Designing a minibinder against a DUF86 domain-containing protein

The starting design is a helical minibinder of 73 residues that lays its third and fourth helices against the target, a DUF86 domain-containing protein from Actinomycetes.

Target sequence: MSRTPQDHLHDALDHLEILARHMAAGDLDDQTVSDAVCLRLGAAIESVSKVPADVREPVLGDRWRAIWATRNRIAHLYVLVDRQIIEQTVDQDVPAFRDAIITMLESLD

Starting design: SEEEYEAAKERFKARLLERARREGVTEEVLRLVNSEYIKDVADTIYPGRPPSELDEAIDREAANVVRKLKRLQ

Backbone model:
């Protein structure tokens, strides 16, 4: 009937898996790849935002503010999104974000 | 601290506006950069960054935003 926190976390992992496939199939110099990666990143963050704060906050803490701000920049003024910043985010931050999602799932078992 | 965050946000806004006007961004295009966007940029720059790196990050972000705004004109 209604979607569970686990459903939202699995949705986020699915988006990040597809993001990884886009990165493997191309590079961020290609506008189509860049757009697909940004879409999936924003969608993954949006999925995590639907998880109750008492599940999200113990794992992400202060990092959530910056993660959510990234989604807002993508969603609200995409014309200003910088490809190099997205590349750094994918390389440096997405692995930790994925690990946090897994930790949240484990906390719900 | 919250005081440092607010100062960083205001510095970013000031650097963005100064650079944008110096580089010929019209006021019409500059209106795209609203207070929520300024907050979102500050929220990505400030957390977890040492103060010594903050001014460089602010300058870099302002330059990036202005570059993008100029392409809209």
């Amino acid at each position: 009937m209604s979607r569970t926190p686990q459903d939202h976390l699995h949705d986020a992992l699915d988006h990040l898996e597809i993001l990884a496939r886009h990165m493997a199939a191309g590079d961020l110099d290609d506008q189509t790849v860049s757009d697909a990666v940004c879409l999936r990143l924003g969608a993954a963050i949006e999925s995590v935002s639907k998880v109750p704060a008492d599940v999200r906050e113990p794992v992400l803490g202060d990092r959530w503010r910056a993660i959510w701000a990234t989604r807002n920049r993508i969603a609200h003024l995409y014309v200003l999104v910088d490809r190099q910043i997205i590349e750094q985010t994918v390389d440096q931050d997405v692995p930790a974000f994925r690990d946090a999602i897994i930790t949240m799932l484990e906390s719900l078992d | 601290s919250e005081e440092e965050y607010e100062a960083a946000k205001e510095r970013f806004k000031a650097r963005l506006l100064e650079r944008a006007r110096r580089e010929g961004v019209t006021e019409e295009v500059l209106r795209l950069v609203n207070s929520e966007y300024i907050k979102d940029v500050a929220d990505t720059i400030y957390p977890g960054r040492p103060p010594s790196e903050l001014d460089e990050a602010i300058d870099r972000e302002a330059a990036n935003v202005v570059r993008k705004l100029k392409r809209l004109q």

The binder's third helix runs past target Arg65, Ala69, Asn72 and Arg73, while its fourth meets the target loop around Leu80. Every structure and effect on binding described here is predicted by computation, not measured. Residues belong to the binder unless marked as the target's. Each variant alters the working design, initially the starting one, and its changes are kept only if it ranks higher.

1. What happens on changing glutamate 61 to alanine and arginine 67 to histidine? Result: the variant ranks lower. These fourth-helix residues form salt bridges with target Arg73 and Asp82, respectively. Neither replacement carries a full charge, which may explain why the model cannot place the binder reliably.

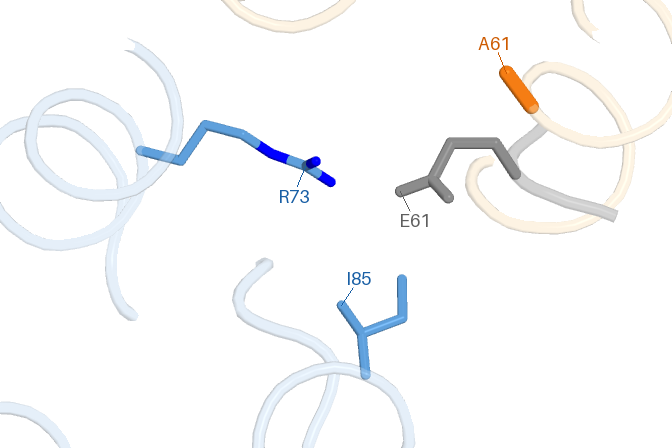
Glutamate 61 to alanine, with the old side chain gray, the new one orange, and target Arg73 and Ile85 blue. These views use one predicted model apiece and draw its polar contacts as dashes; the text goes by what most predictions agree on, which may be fewer bonds.

2. What about aspartate 40 to threonine with leucine 72 to isoleucine? Result: the calculation disfavors the pair. Asp40, on the third helix, hydrogen-bonds to target Asn72, and Leu72, on the fourth, rests against target Val79. The variant's position is uncertain, so its contacts cannot be read.

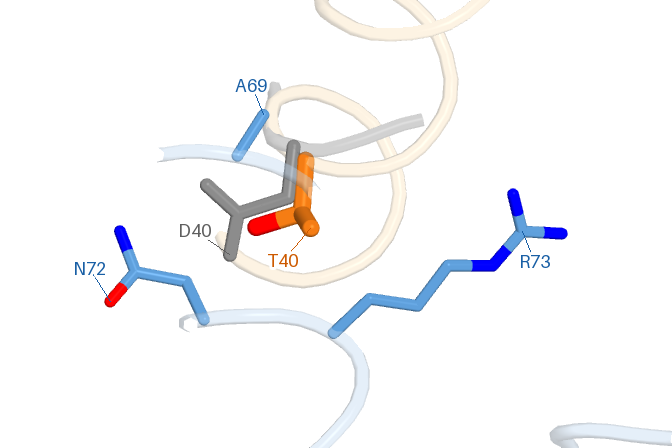
Aspartate 40 to threonine, beside target Ala69, Asn72 and Arg73.

3. How do leucine 32 to phenylalanine and arginine 67 to glutamine fare? Result: they come out behind, without a dependable placement. Leu32, on the second helix, only grazes target Leu77. Neutral glutamine cannot keep the salt bridge to target Asp82, though the bulkier ring could also be responsible.

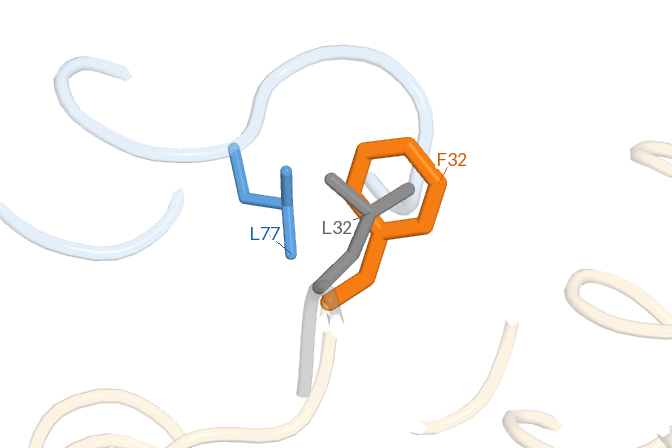
Leucine 32 to phenylalanine, near target Leu77.

4. What follows from glutamate 2 to aspartate and valine 65 to lysine? Result: binding is less likely, by the model, and the arrangement is unresolved. Glu2 merely brushes target Arg65, and Val65 has no lasting target contact. Lysine might disturb the binder's own packing, but the contacts offer no explanation.

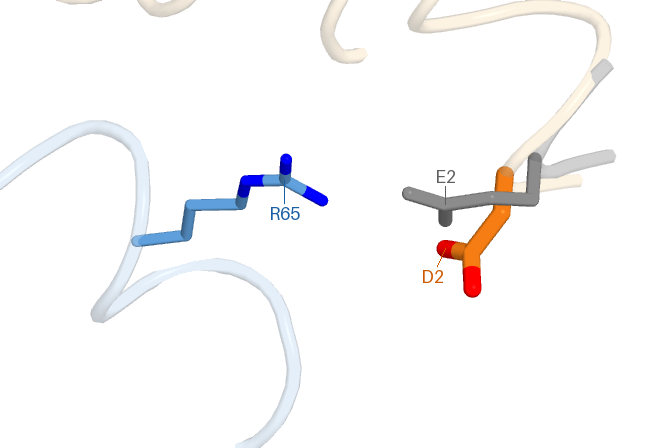
Glutamate 2 to aspartate near target Arg65, with the variant overlaid on the earlier design's pose.

5. How does the design take valine 41 to threonine and glutamate 61 to glutamine? Result: the variant scores below the working design and docks uncertainly. Both original residues meet target Arg73, one by packing and one by charge. The replacements are similar in size, suggesting that shape alone is insufficient here.

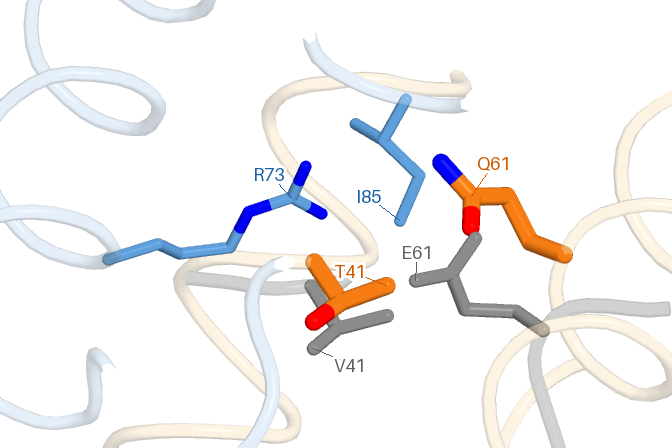
Glutamate 61 to glutamine and valine 41 to threonine, with target Arg73 and Ile85.

6. What comes of glutamate 61 to tyrosine with lysine 68 to arginine? Result: the pair ranks lower, with no trustworthy placement. Lys68 lies against target Leu80 and Asp82 and hydrogen-bonds to the backbone of target Val81. Arginine preserves its charge, whereas tyrosine removes the acid facing target Arg73, a plausible cost.

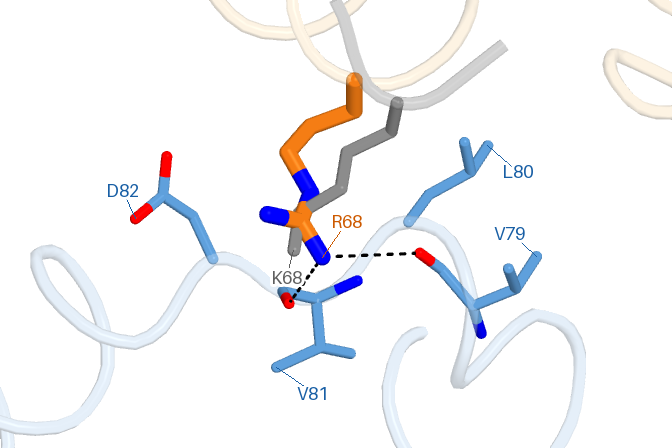
Lysine 68 to arginine, beside target Val79, Leu80, Val81 and Asp82.

7. Where do aspartate 40 to isoleucine and leucine 72 to valine lead? Result: the variant falls behind in the prediction. Isoleucine's side chain cannot hydrogen-bond to target Asn72, and valine has less reach toward target Val79. Either could matter, but the modelled complex is too uncertain to tell.

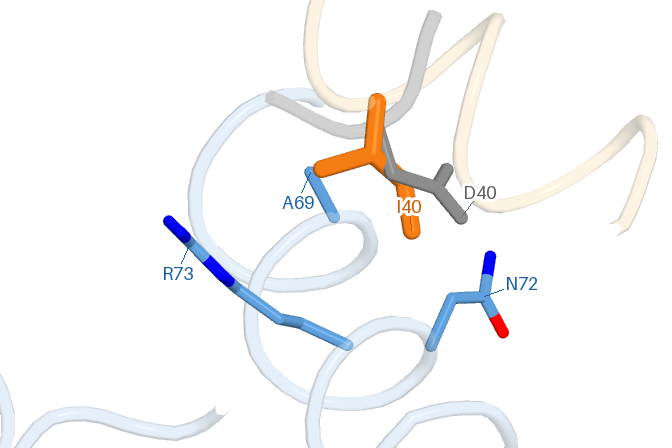
Aspartate 40 to isoleucine, with target Ala69, Asn72 and Arg73.

8. What does proline 47 to phenylalanine do? Result: it ranks far higher and becomes the working design. Proline makes no stable target contact from the third helix, whereas phenylalanine lies against target Asp62 and Arg65. The ring probably adds buried surface, and removing proline may steady the helix. Meanwhile, Tyr5 stops packing against target Arg65, and Lys39 comes close to that like charge.

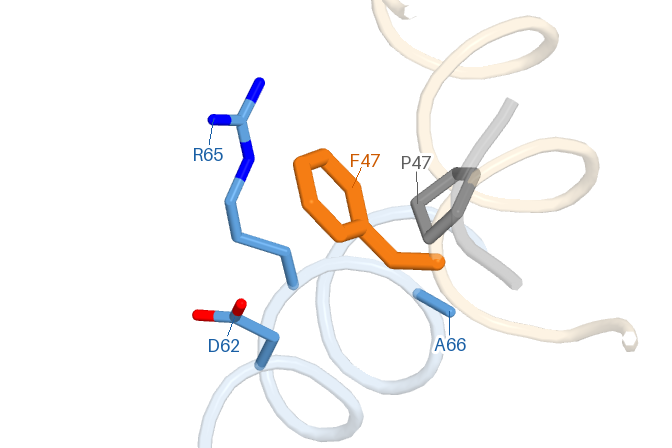
Proline 47 to phenylalanine, with target Asp62, Arg65 and Ala66.

9. What about aspartate 43 to lysine and glutamate 61 to aspartate? Result: the calculation disfavors them. Lys43 trades the salt bridge with target Arg65 for contact with target Ala69, and the shorter Asp61 scarcely reaches target Arg73. Glu2 now pairs with target Arg65, apparently too little compensation.

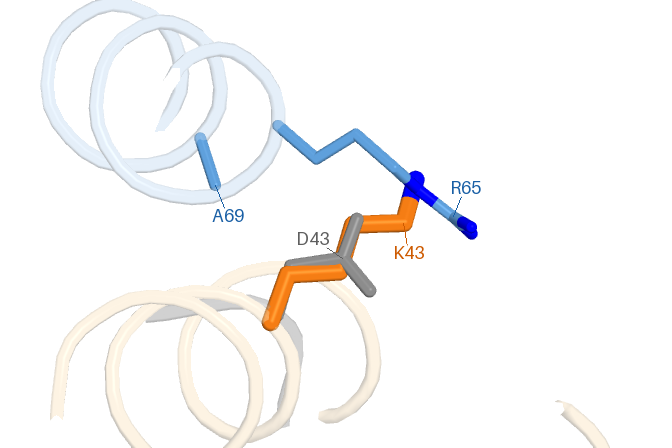
Aspartate 43 to lysine, beside target Arg65 and Ala69.

10. How does lysine 39 to glutamate fare? Result: it scores below the working design. The positive charge beside target Arg65 disappears, but glutamate finds no steady partner. The contacts do not explain the drop.

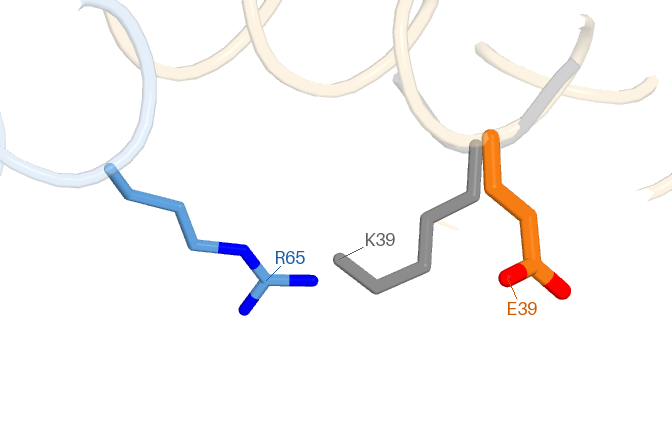
Lysine 39 to glutamate, near target Arg65.

11. What happens with tyrosine 37 to phenylalanine and threonine 44 to isoleucine? Result: the variant ranks far lower. Phe37 keeps target Leu77 and Leu80 and adds target Arg73. Ile44 touches target Ala69 and Thr70 but loses threonine's hydrogen bond to target Arg73, while Asp40 leaves target Asn72 and Arg73. The larger, nonpolar isoleucine may unsettle this polar patch.

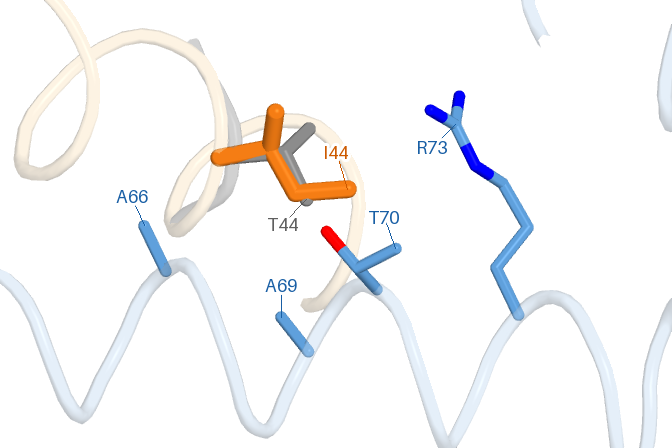
Threonine 44 to isoleucine, among target Ala66, Ala69, Thr70 and Arg73.

12. What happens when tyrosine 37 to phenylalanine accompanies lysine 68 to alanine? Result: the pair comes out far ahead in the prediction, and both join Phe47 in the working design. Phe37 retains tyrosine's packing. Ala68 keeps target Leu80, gives up target Val81 and Asp82, and removes a positive charge near target Arg83. This may let the fourth helix settle, since Asn64 gains a hydrogen bond to target Gln88 and Arg67 leans on target Gln84. Asp40 and Thr44 lose their contacts with target Arg73. Neither change is tested alone.

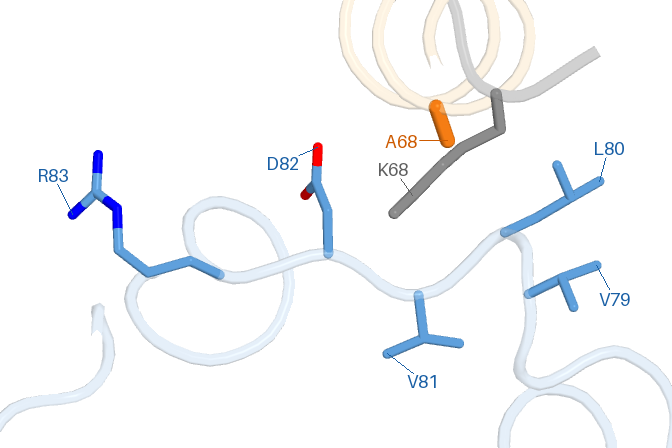
Lysine 68 to alanine, beside the target stretch from Val79 to Arg83.

13. What does glutamate 53 to alanine do? Result: the ranking is about level, so Glu53 stays. Neither side chain engages the target from this fourth-helix position, and a new hydrogen bond from Arg49 to target Gln92 brings no evident benefit.

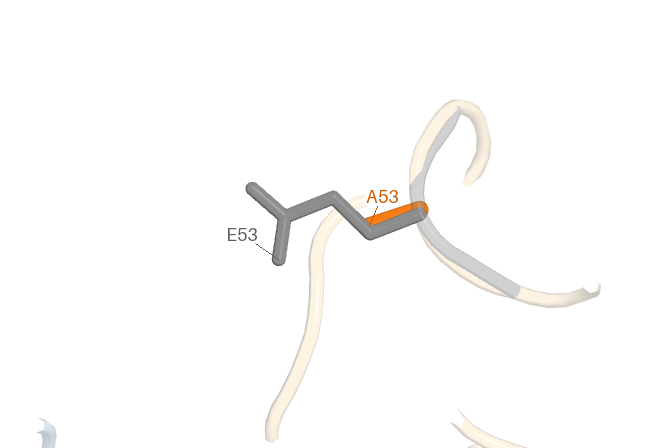
Glutamate 53 to alanine, with no target residue near enough to draw.

14. How does arginine 67 to lysine compare? Result: the variant is less likely to bind, by the model. Lysine keeps the salt bridge to target Asp82 but loses the packing and hydrogen bond with target Gln84. Arginine's broad tip seems to serve both partners, an advantage that new contacts with target Arg73 and Gln88 apparently cannot replace.

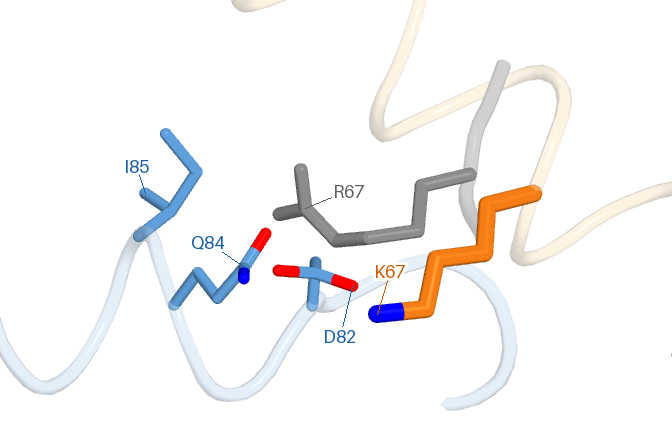
Arginine 67 to lysine, with target Asp82, Gln84 and Ile85.

15. What follows from phenylalanine 37 to tyrosine and leucine 72 to isoleucine? Result: the variant roughly ties and is not kept. Either ring covers target Leu77 and Leu80, and isoleucine still meets target Val79. This suggests that Ala68 supplies most of the gain in variant 12.

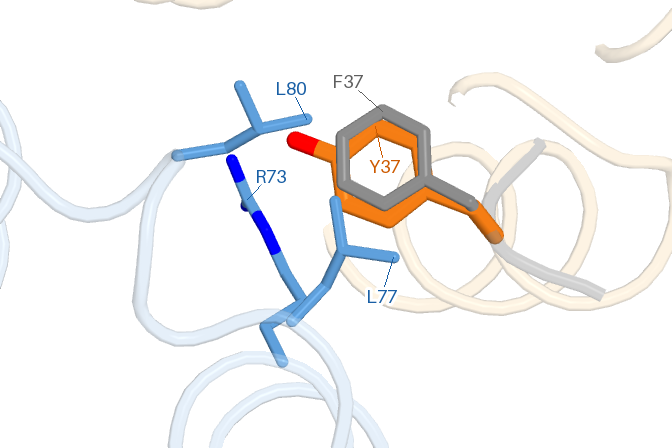
Phenylalanine 37 to tyrosine, with target Arg73, Leu77 and Leu80.

16. What does lysine 39 to glutamate do in the present working design? Result: it scores about the same, and Lys39 remains. Glutamate again forms no lasting contact, so the like charge near target Arg65 appears to cost little.

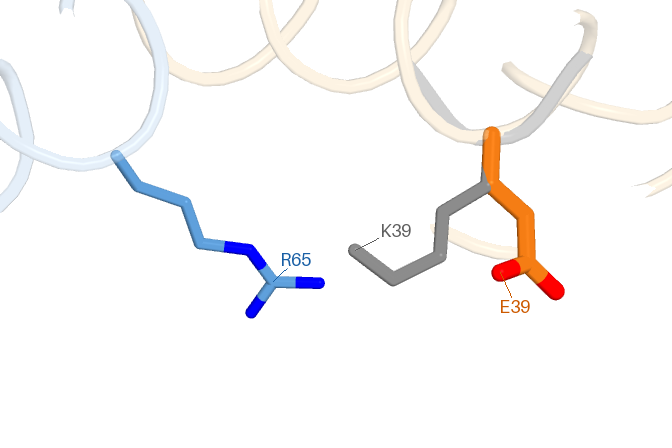
Lysine 39 to glutamate, beside target Arg65.

17. How do tyrosine 5 to histidine and glutamate 61 to alanine fare? Result: the calculation strongly disfavors them and finds no reliable placement. Tyr5, on the first helix, only skims target Arg65, so losing the bridge from Glu61 to target Arg73 is the likelier cause.

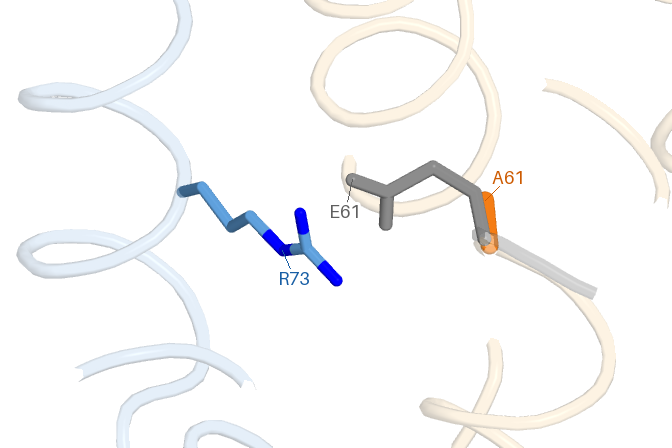
Glutamate 61 to alanine, beside target Arg73.

18. What about valine 41 to phenylalanine with phenylalanine 47 to tyrosine? Result: the variant scores far below the working design. Phe41 still meets target Arg73. Tyr47 gains a hydrogen bond to target Arg65 but loses target Ala66, and Leu72 leaves target Val79. Added bulk may shift the binder, outweighing new polar contacts with target Gln92 and Asp82.

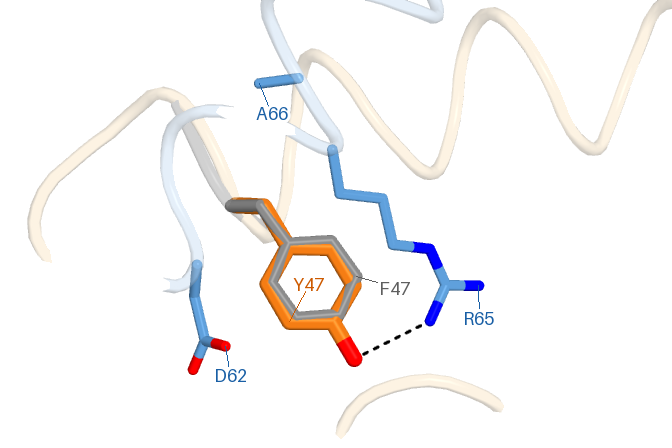
Phenylalanine 47 to tyrosine, with target Asp62, Arg65 and Ala66.

The best design overall is variant 12, which carries Phe37, Phe47 and Ala68. It ranks far above the start, and its interface is predicted with confidence.

Final design: SEEEYEAAKERFKARLLERARREGVTEEVLRLVNSEFIKDVADTIYFGRPPSELDEAIDREAANVVRALKRLQ

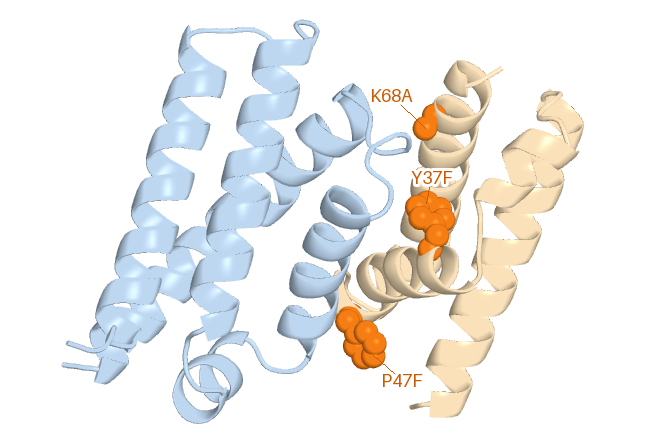
The final complex, with the target pale blue, the binder pale orange, and side chains differing from the start as orange spheres.

The predictions favor nonpolar packing at both ends of this site. Phenylalanine at position 47 covers target Asp62, Arg65 and Ala66, while an aromatic ring at 37, a small Ala68, Leu69 and an aliphatic residue at 72 meet target Leu77, Val79 and Leu80. They also favor matched polar partners: Asp40 for target Asn72, Asp43 for target Arg65, Glu61 for target Arg73, Asn64 for target Gln88, and Arg67 for target Asp82 and Gln84.

They argue against lysine at 67 and, on the evidence of paired changes only, against shortening or neutralizing Glu61, removing the acids at 40 and 43, enlarging Val41 or Thr44, and keeping a long positive side chain at 68.